# Shaping a nanobody against a SagB/ThcOx dehydrogenase

The target was a SagB/ThcOx family dehydrogenase from Halobacteriaceae, possibly a single domain of it: MELGDVSQLLWAAQGETDADGHRAAPSAGATYPLEVFCLVARDGVPELDAGIYRYRPASHSLVQVGSEPVQTELRAASYDQAWVEEAPVALLIAGVEERTAREYGARAGELYVPMEAGHVGENIHLQVESLGLATVSVGGFEDTAVADVMGFEDERPLAIYPIGQRAD

The starting binder was a nanobody of 114 residues: DVQLQESGGGLVQAGGSLRLSCAASGSVRSFLQMGWWRQAPGKEREFVARINMFGVTKLADSVKGRFTISIDSAENTLALQMNRLKPEDTAVYYCFAQDSNLYWGQGTQVTVSS

Structure prediction before any mutation:
Amino acid sequence: MELGDVSQLLWAAQGETDADGHRAAPSAGATYPLEVFCLVARDGVPELDAGIYRYRPASHSLVQVGSEPVQTELRAASYDQAWVEEAPVALLIAGVEERTAREYGARAGELYVPMEAGHVGENIHLQVESLGLATVSVGGFEDTAVADVMGFEDERPLAIYPIGQRAD
Amino acid sequence: DVQLQESGGGLVQAGGSLRLSCAASGSVRSFLQMGWWRQAPGKEREFVARINMFGVTKLADSVKGRFTISIDSAENTLALQMNRLKPEDTAVYYCFAQDSNLYWGQGTQVTVSS
């Protein structure tokens, strides 16, 4: 999968759209509780080493946070869904509920953070279609196992989007 | 309901080739994966091959190098090209497709004579 495609997908998910730092996906009260991770398989993106990357919307950049690809472990944590391992790239959406909860209370964190993840997911699906790629929303996984694979302390995994070129 | 219909089975001599097709009532692009299982008389069904939505394939060890699986989106079909057939390949071949559910075809007979 080409780096240009990864760039467009990350922009659709959380790219900032103006000088005030607004993003393509909405966030309640501008608390932005979501983190987007790009998971690169071995040989998944020629320009990127395999591993775990965190997306930084403000600079439209990726920061490598893990040097080992985790696709095999994520498949195991996702009830053996083969497409999680077999895609060249996956986007993982995580939430830090406290960012919204401390501004608007616990109920807002619990309800709005998953809703915001849904908005990000819709933007990913739309961009995937426009690029002629394929994806599926993976919500069936063991939360603790995925968090362990990702090295999460405060983040909660919300969804995984394995992405690749469509079968002929 | 998704309906799957296999075709292309028949009788062939050992060393020969056959091409199986599986037509789907829905779009082949809508499935997470599609593939083939087979069942010889008196044996359990065994996995043959599958292809996922990214075009990534997996084949059983017994058919690697001889069989090729593919999707033809224009014809809306799944194909299994079977080369260098052996008598041991004799079976009923079943197409499957998977989304949130698992769907099966009715099967097509492949008979390889020595």

The site included the target's helical W83, E86 and E129, a strand bearing P162 and I163, and loop residues A134 to V136 and G164 to D168. The nanobody approached it mainly through its first two binding loops, CDR1 and CDR2. Positions are numbered sequentially along each chain, without an antibody numbering scheme.

All structures and outcomes here were computed, so experiments might show different effects on binding. Each trial altered the parent sequence, meaning the best design up to that point, and was compared with it.

## The loops around target W83

Trial 1 made three substitutions: F to L at position 31, L to V at 32, and Q to E at 98. The binder's F31 had no stable contact, L32 lay against the target's W83 and V136, and Q98, in CDR3, grazed W83. Predicted binding was improved, and all three were carried forward. The new side chains had the same partners as the old, but elsewhere the binder's R29 gained a salt bridge with target E129, M53 reached A134, and F54 lost touch with W83. Smaller CDR1 side chains may have let the loop settle differently, though no single substitution could be credited.

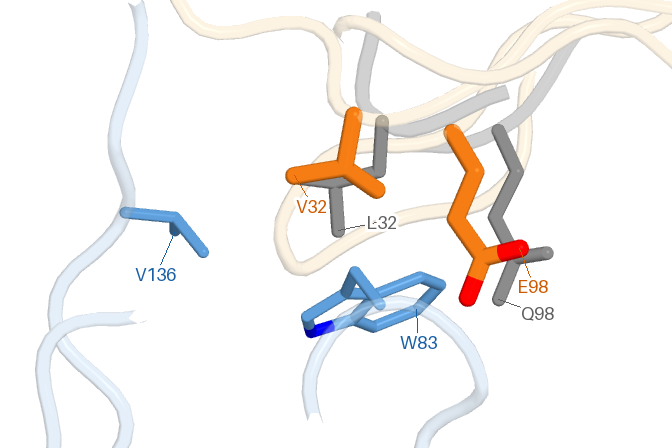
L to V at 32 and Q to E at 98 beside target W83 and V136, with old side chains gray, new ones orange and target residues blue. The close-ups each come from a single predicted structure, whose polar contacts are dashed; the discussion ignores those that don't recur across predictions.

Trial 2 changed G to I at position 55, a CDR2 residue that only brushed the target's A167. The substitution was predicted to diminish binding greatly and was dropped. The variant could not be placed reliably on the target. Glycine permits backbone angles that branched isoleucine resists, so the CDR2 turn may have been distorted.

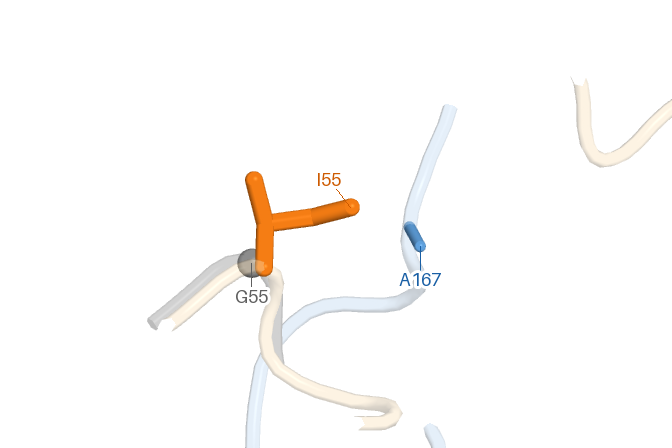
G to I at 55, with target A167.

Trial 3 changed N to R at position 52, where asparagine had hydrogen-bonded to the target's E86. Predicted binding was improved, and this became the parent sequence. R52 formed a salt bridge with E86 and rested against A82, while the binder's R50 gave up its own bridge to E86. The binder's F54 also regained W83, and I51 met A167. A long cationic side chain apparently suited this acidic spot well enough to offset the nearby positive charge of target R75.

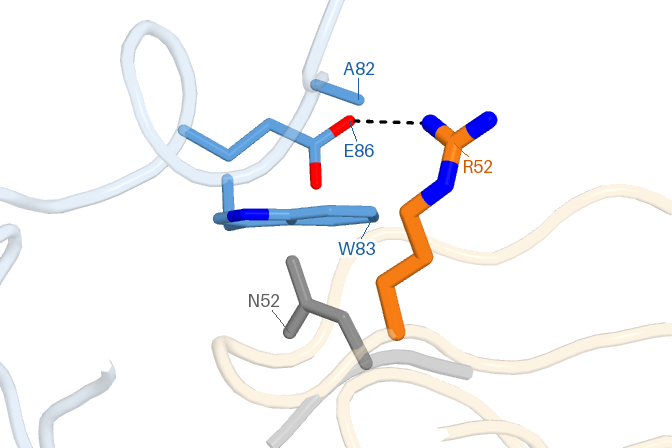
N to R at 52, with target A82, W83 and E86.

## Target E129 and the hydrophobic patch

Trial 4 changed R to Q at position 29. The arginine had paired with the target's E129 and made a backbone hydrogen bond to R166. Predicted binding was sharply reduced, so R29 stayed. No dependable binding arrangement emerged. Glutamine is shorter and neutral, and losing the salt bridge probably loosened CDR1.

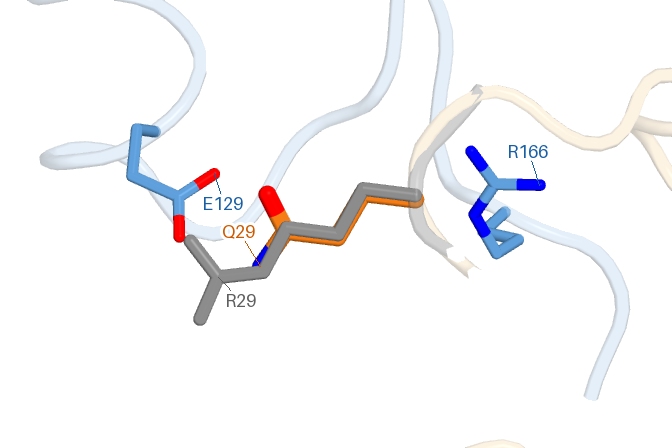
R to Q at 29, overlaid on the parent's pose, with target E129 and R166.

Trial 5 changed F to I at position 54. The phenylalanine had nestled among the target's W83, E86, A87, A134, P162, I163 and G164. A large reduction in binding was predicted, and the variant, whose placement was uncertain, was discarded. Isoleucine is also hydrophobic, but its branched shape probably could not fill the space occupied by a flat ring.

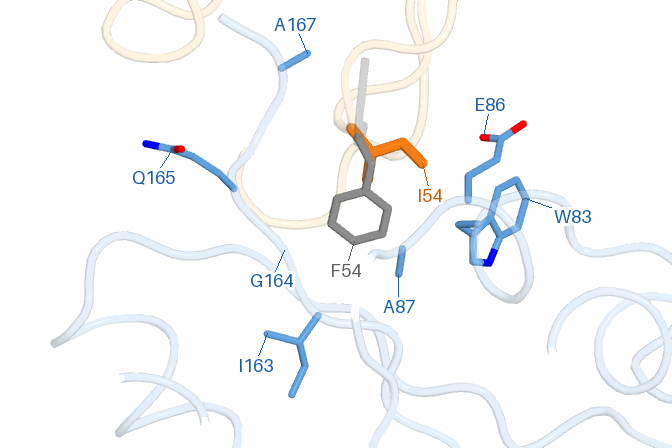
F to I at 54, overlaid on the parent's pose, with target residues including W83, A87 and I163.

Trial 6 changed F to W at position 54, replacing the same ring in the same pocket. This too was predicted to diminish binding severely, leaving the parent sequence in place. The model found no convincing complex. Aromatic character alone seemed insufficient, perhaps because tryptophan's double ring was too large.

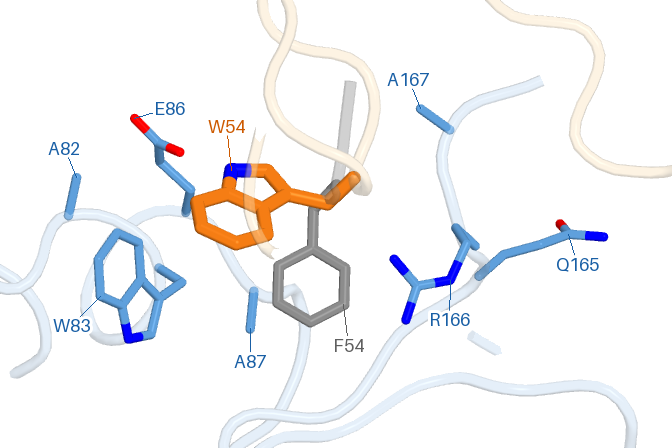
F to W at 54, overlaid on the parent's pose, with target residues including W83, E86 and A87.

## CDR1 and the neighboring CDR2 side chains

Trial 7 changed Q to E at position 33. The glutamine had touched the target's W83 in the starting design but by now had no persistent partner. The substitution was predicted to boost binding and joined the parent sequence. E33 made no lasting target contact either, so the contacts did not explain the gain.

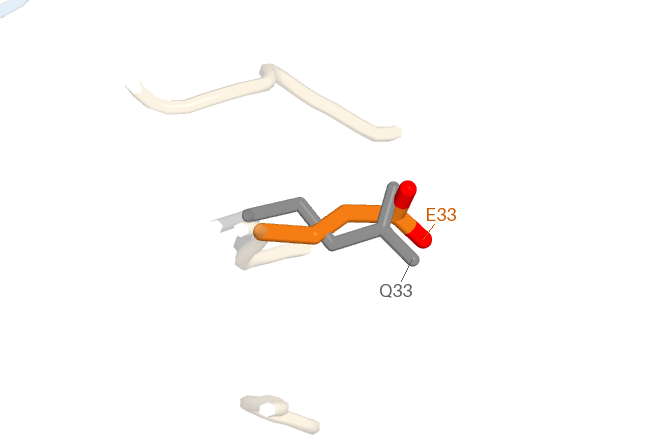
Q to E at 33, with no target residue near enough to draw.

Trial 8 changed F to V at position 54, where the ring lay among the target's W83, A87, A134 and P162 to G164. Predicted binding was greatly reduced, and F54 was kept. The valine variant had no well-defined position on the target, plausibly because so short a side chain left much of the pocket empty.

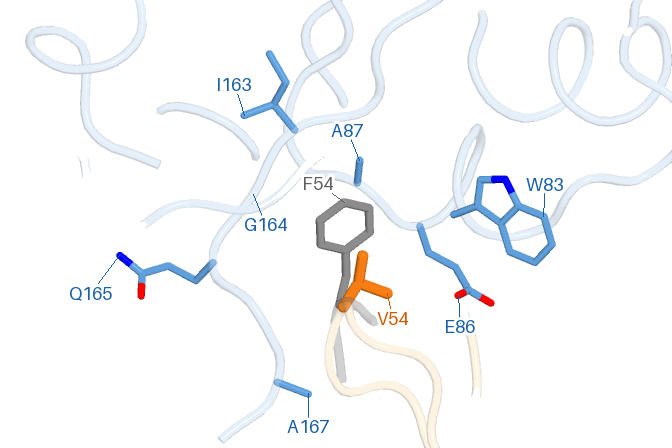
F to V at 54, overlaid on the parent's pose, with target residues including W83, A87 and I163.

Trial 9 changed R to M at position 29, S to L at 30, and L to W at 31. R29 had bridged to the target's E129, S30 had skimmed V136, and both R29 and L31 had made backbone hydrogen bonds to R166. Together these substitutions were predicted to diminish binding, and none was retained. M29 had no regular partner, L30 grazed R166, and W31 kept the backbone bond while leaning on R166. The missing salt bridge was a likely cause, consistent with trial 4, although the three effects could not be separated.

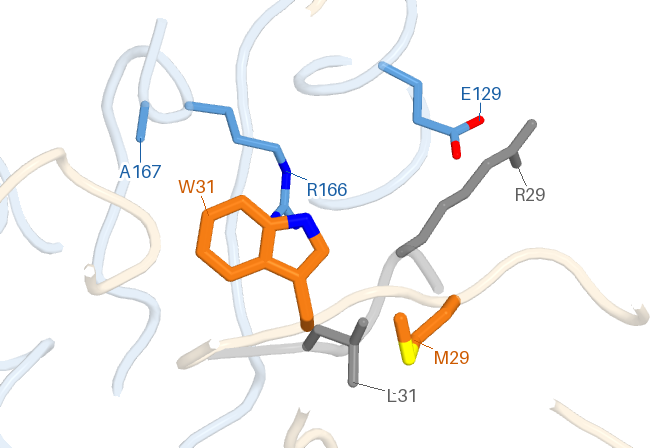
L to W at 31 and R to M at 29, with target E129, R166 and A167.

Trial 10 changed R to S at position 52, which had contacted the target's A82 and paired with E86, close to R75. Predicted binding was reduced, so arginine remained. S52 hydrogen-bonded to E86 and the binder's R50 recovered its salt bridge there, while I51 and I71 lost contact with target A167. This resembled the earlier arrangement with asparagine, suggesting that a short polar residue, even helped by R50, served less well than arginine at 52.

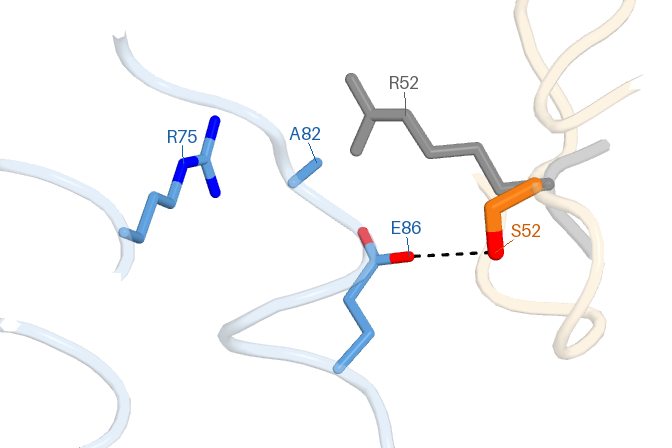
R to S at 52, with target R75, A82 and E86.

## Across the CDR1 and CDR2 face

Trial 11 changed R to Q at position 29, R to Q at 52, and F to L at 54. The arginines had paired with the target's E129 and E86, respectively, and F54 had filled the pocket beside W83. The combination was predicted to diminish binding drastically and was set aside. No trustworthy complex resulted. Glutamine at 29 had been very costly by itself, so this trial said little about Q52 or L54 individually.

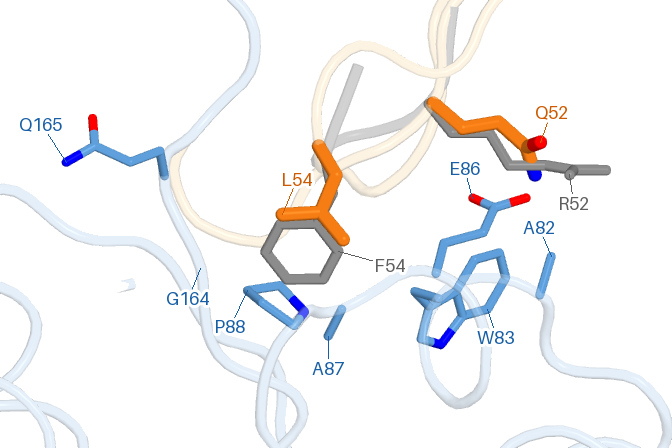
F to L at 54 and R to Q at 52, overlaid on the parent's pose, with target residues including A82, W83 and E86.

Trial 12 changed L to F at position 31, V to L at 32, and M to L at 53. L31 had made its backbone bond to the target's R166, and V32 had touched W83 and V136. M53 had spanned W83 and A134 to V136, with a hydrogen bond between its backbone and that of A167. Predicted binding was reduced, and the parent sequence stood. F31 lost the R166 bond, while L32 kept both partners. L53 held on to W83 and the A167 bond but no longer reached A134 to V136. Methionine's longer, flexible chain may have fitted better, but the simultaneous return to the starting residues at 31 and 32 could also have mattered.

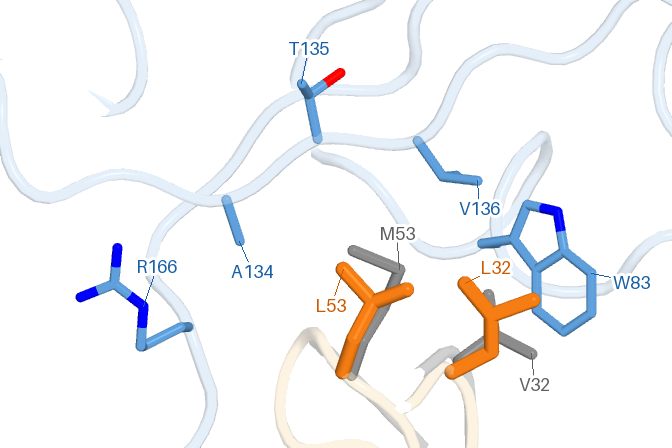
M to L at 53 and V to L at 32, with target W83, A134, T135, V136 and R166.

Trial 13 changed V to D at position 32, M to L at 53, and F to A at 54. All three original side chains had lain against the target's W83, with V32 and M53 also covering V136 and F54 reaching P162 to G164. Predicted binding was heavily reduced, and the substitutions were rejected. The binder's position became indeterminate. Adding a charge to a nonpolar patch while removing the ring probably disrupted this cluster, though the share of each substitution was unknown.

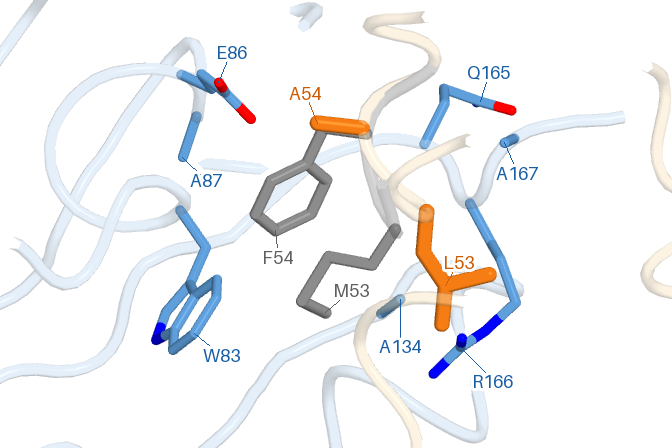
F to A at 54 and M to L at 53, overlaid on the parent's pose, with target residues including W83, A87 and A134.

Trial 14 changed S to P at position 30, R to F at 52, and F to V at 54. S30 had lightly touched the target's V136, R52 had bridged to E86, and F54 had occupied its pocket. The set was predicted to diminish binding greatly and was not adopted. No reliable geometry was found. Valine at 54 had done as much alone, which left the effects of proline and the new phenylalanine unresolved.

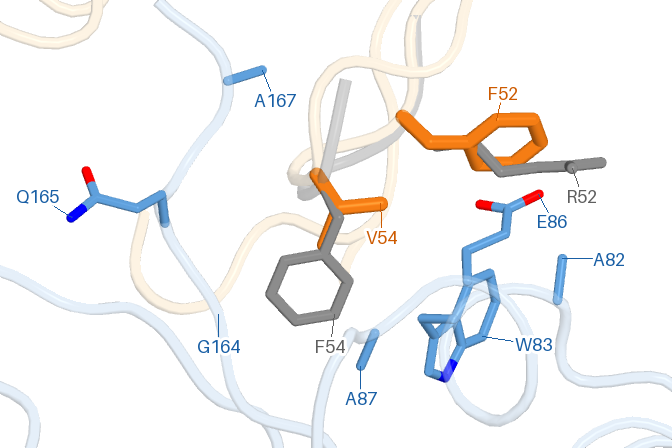
F to V at 54 and R to F at 52, overlaid on the parent's pose, with target residues including A82, W83 and E86.

Trial 15 changed F to S at position 54, removing the ring that lay between the target's W83, A87, A134 and P162 to G164. Once again predicted binding was much reduced, and F54 stayed. The variant lacked a credible placement. Small, polar serine presumably offered neither the shape nor the nonpolar surface this pocket needed.

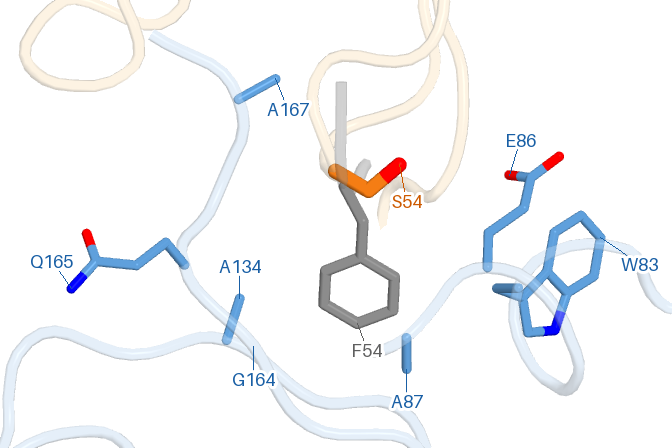
F to S at 54, overlaid on the parent's pose, with target residues including W83, A87 and A134.

## The whole interface

The best design overall came from trial 7: DVQLQESGGGLVQAGGSLRLSCAASGSVRSLVEMGWWRQAPGKEREFVARIRMFGVTKLADSVKGRFTISIDSAENTLALQMNRLKPEDTAVYYCFAEDSNLYWGQGTQVTVSS

It differed from the start at L31, V32, E33, R52 and E98. Its predicted binding was greatly improved, and its interface was modelled with confidence.

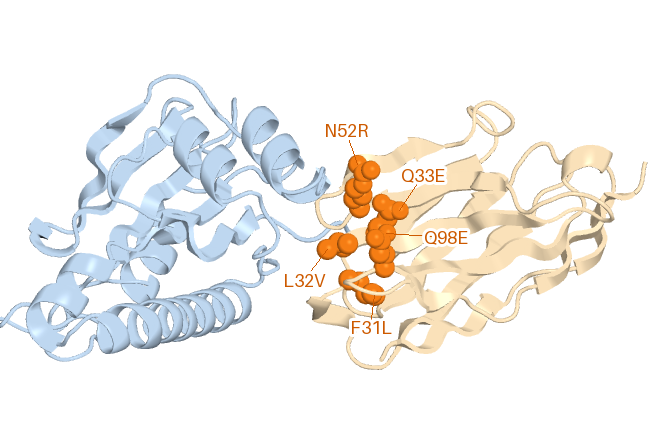
The final complex, with the target pale blue, the binder pale orange and side chains that differ from the start as orange spheres.

The predictions favored a hydrophobic center flanked by two salt bridges. At the center, binder position 54 needed phenylalanine, since smaller, branched, polar and larger replacements all fared far worse. Beside it, V32 and M53 covered the target's W83 and V136, and backbone hydrogen bonds tied L31 to target R166 and M53 to A167, although these binder positions were tested only in combinations. On the flanks, arginine was preferred at 29, facing target E129, and at 52, facing E86. Glutamate was favored at 33 for reasons the contacts did not reveal, while L31, V32 and E98 were supported only as a group. The changes to avoid were replacing F54, neutralizing either arginine, and putting a bulky, branched residue in place of G55.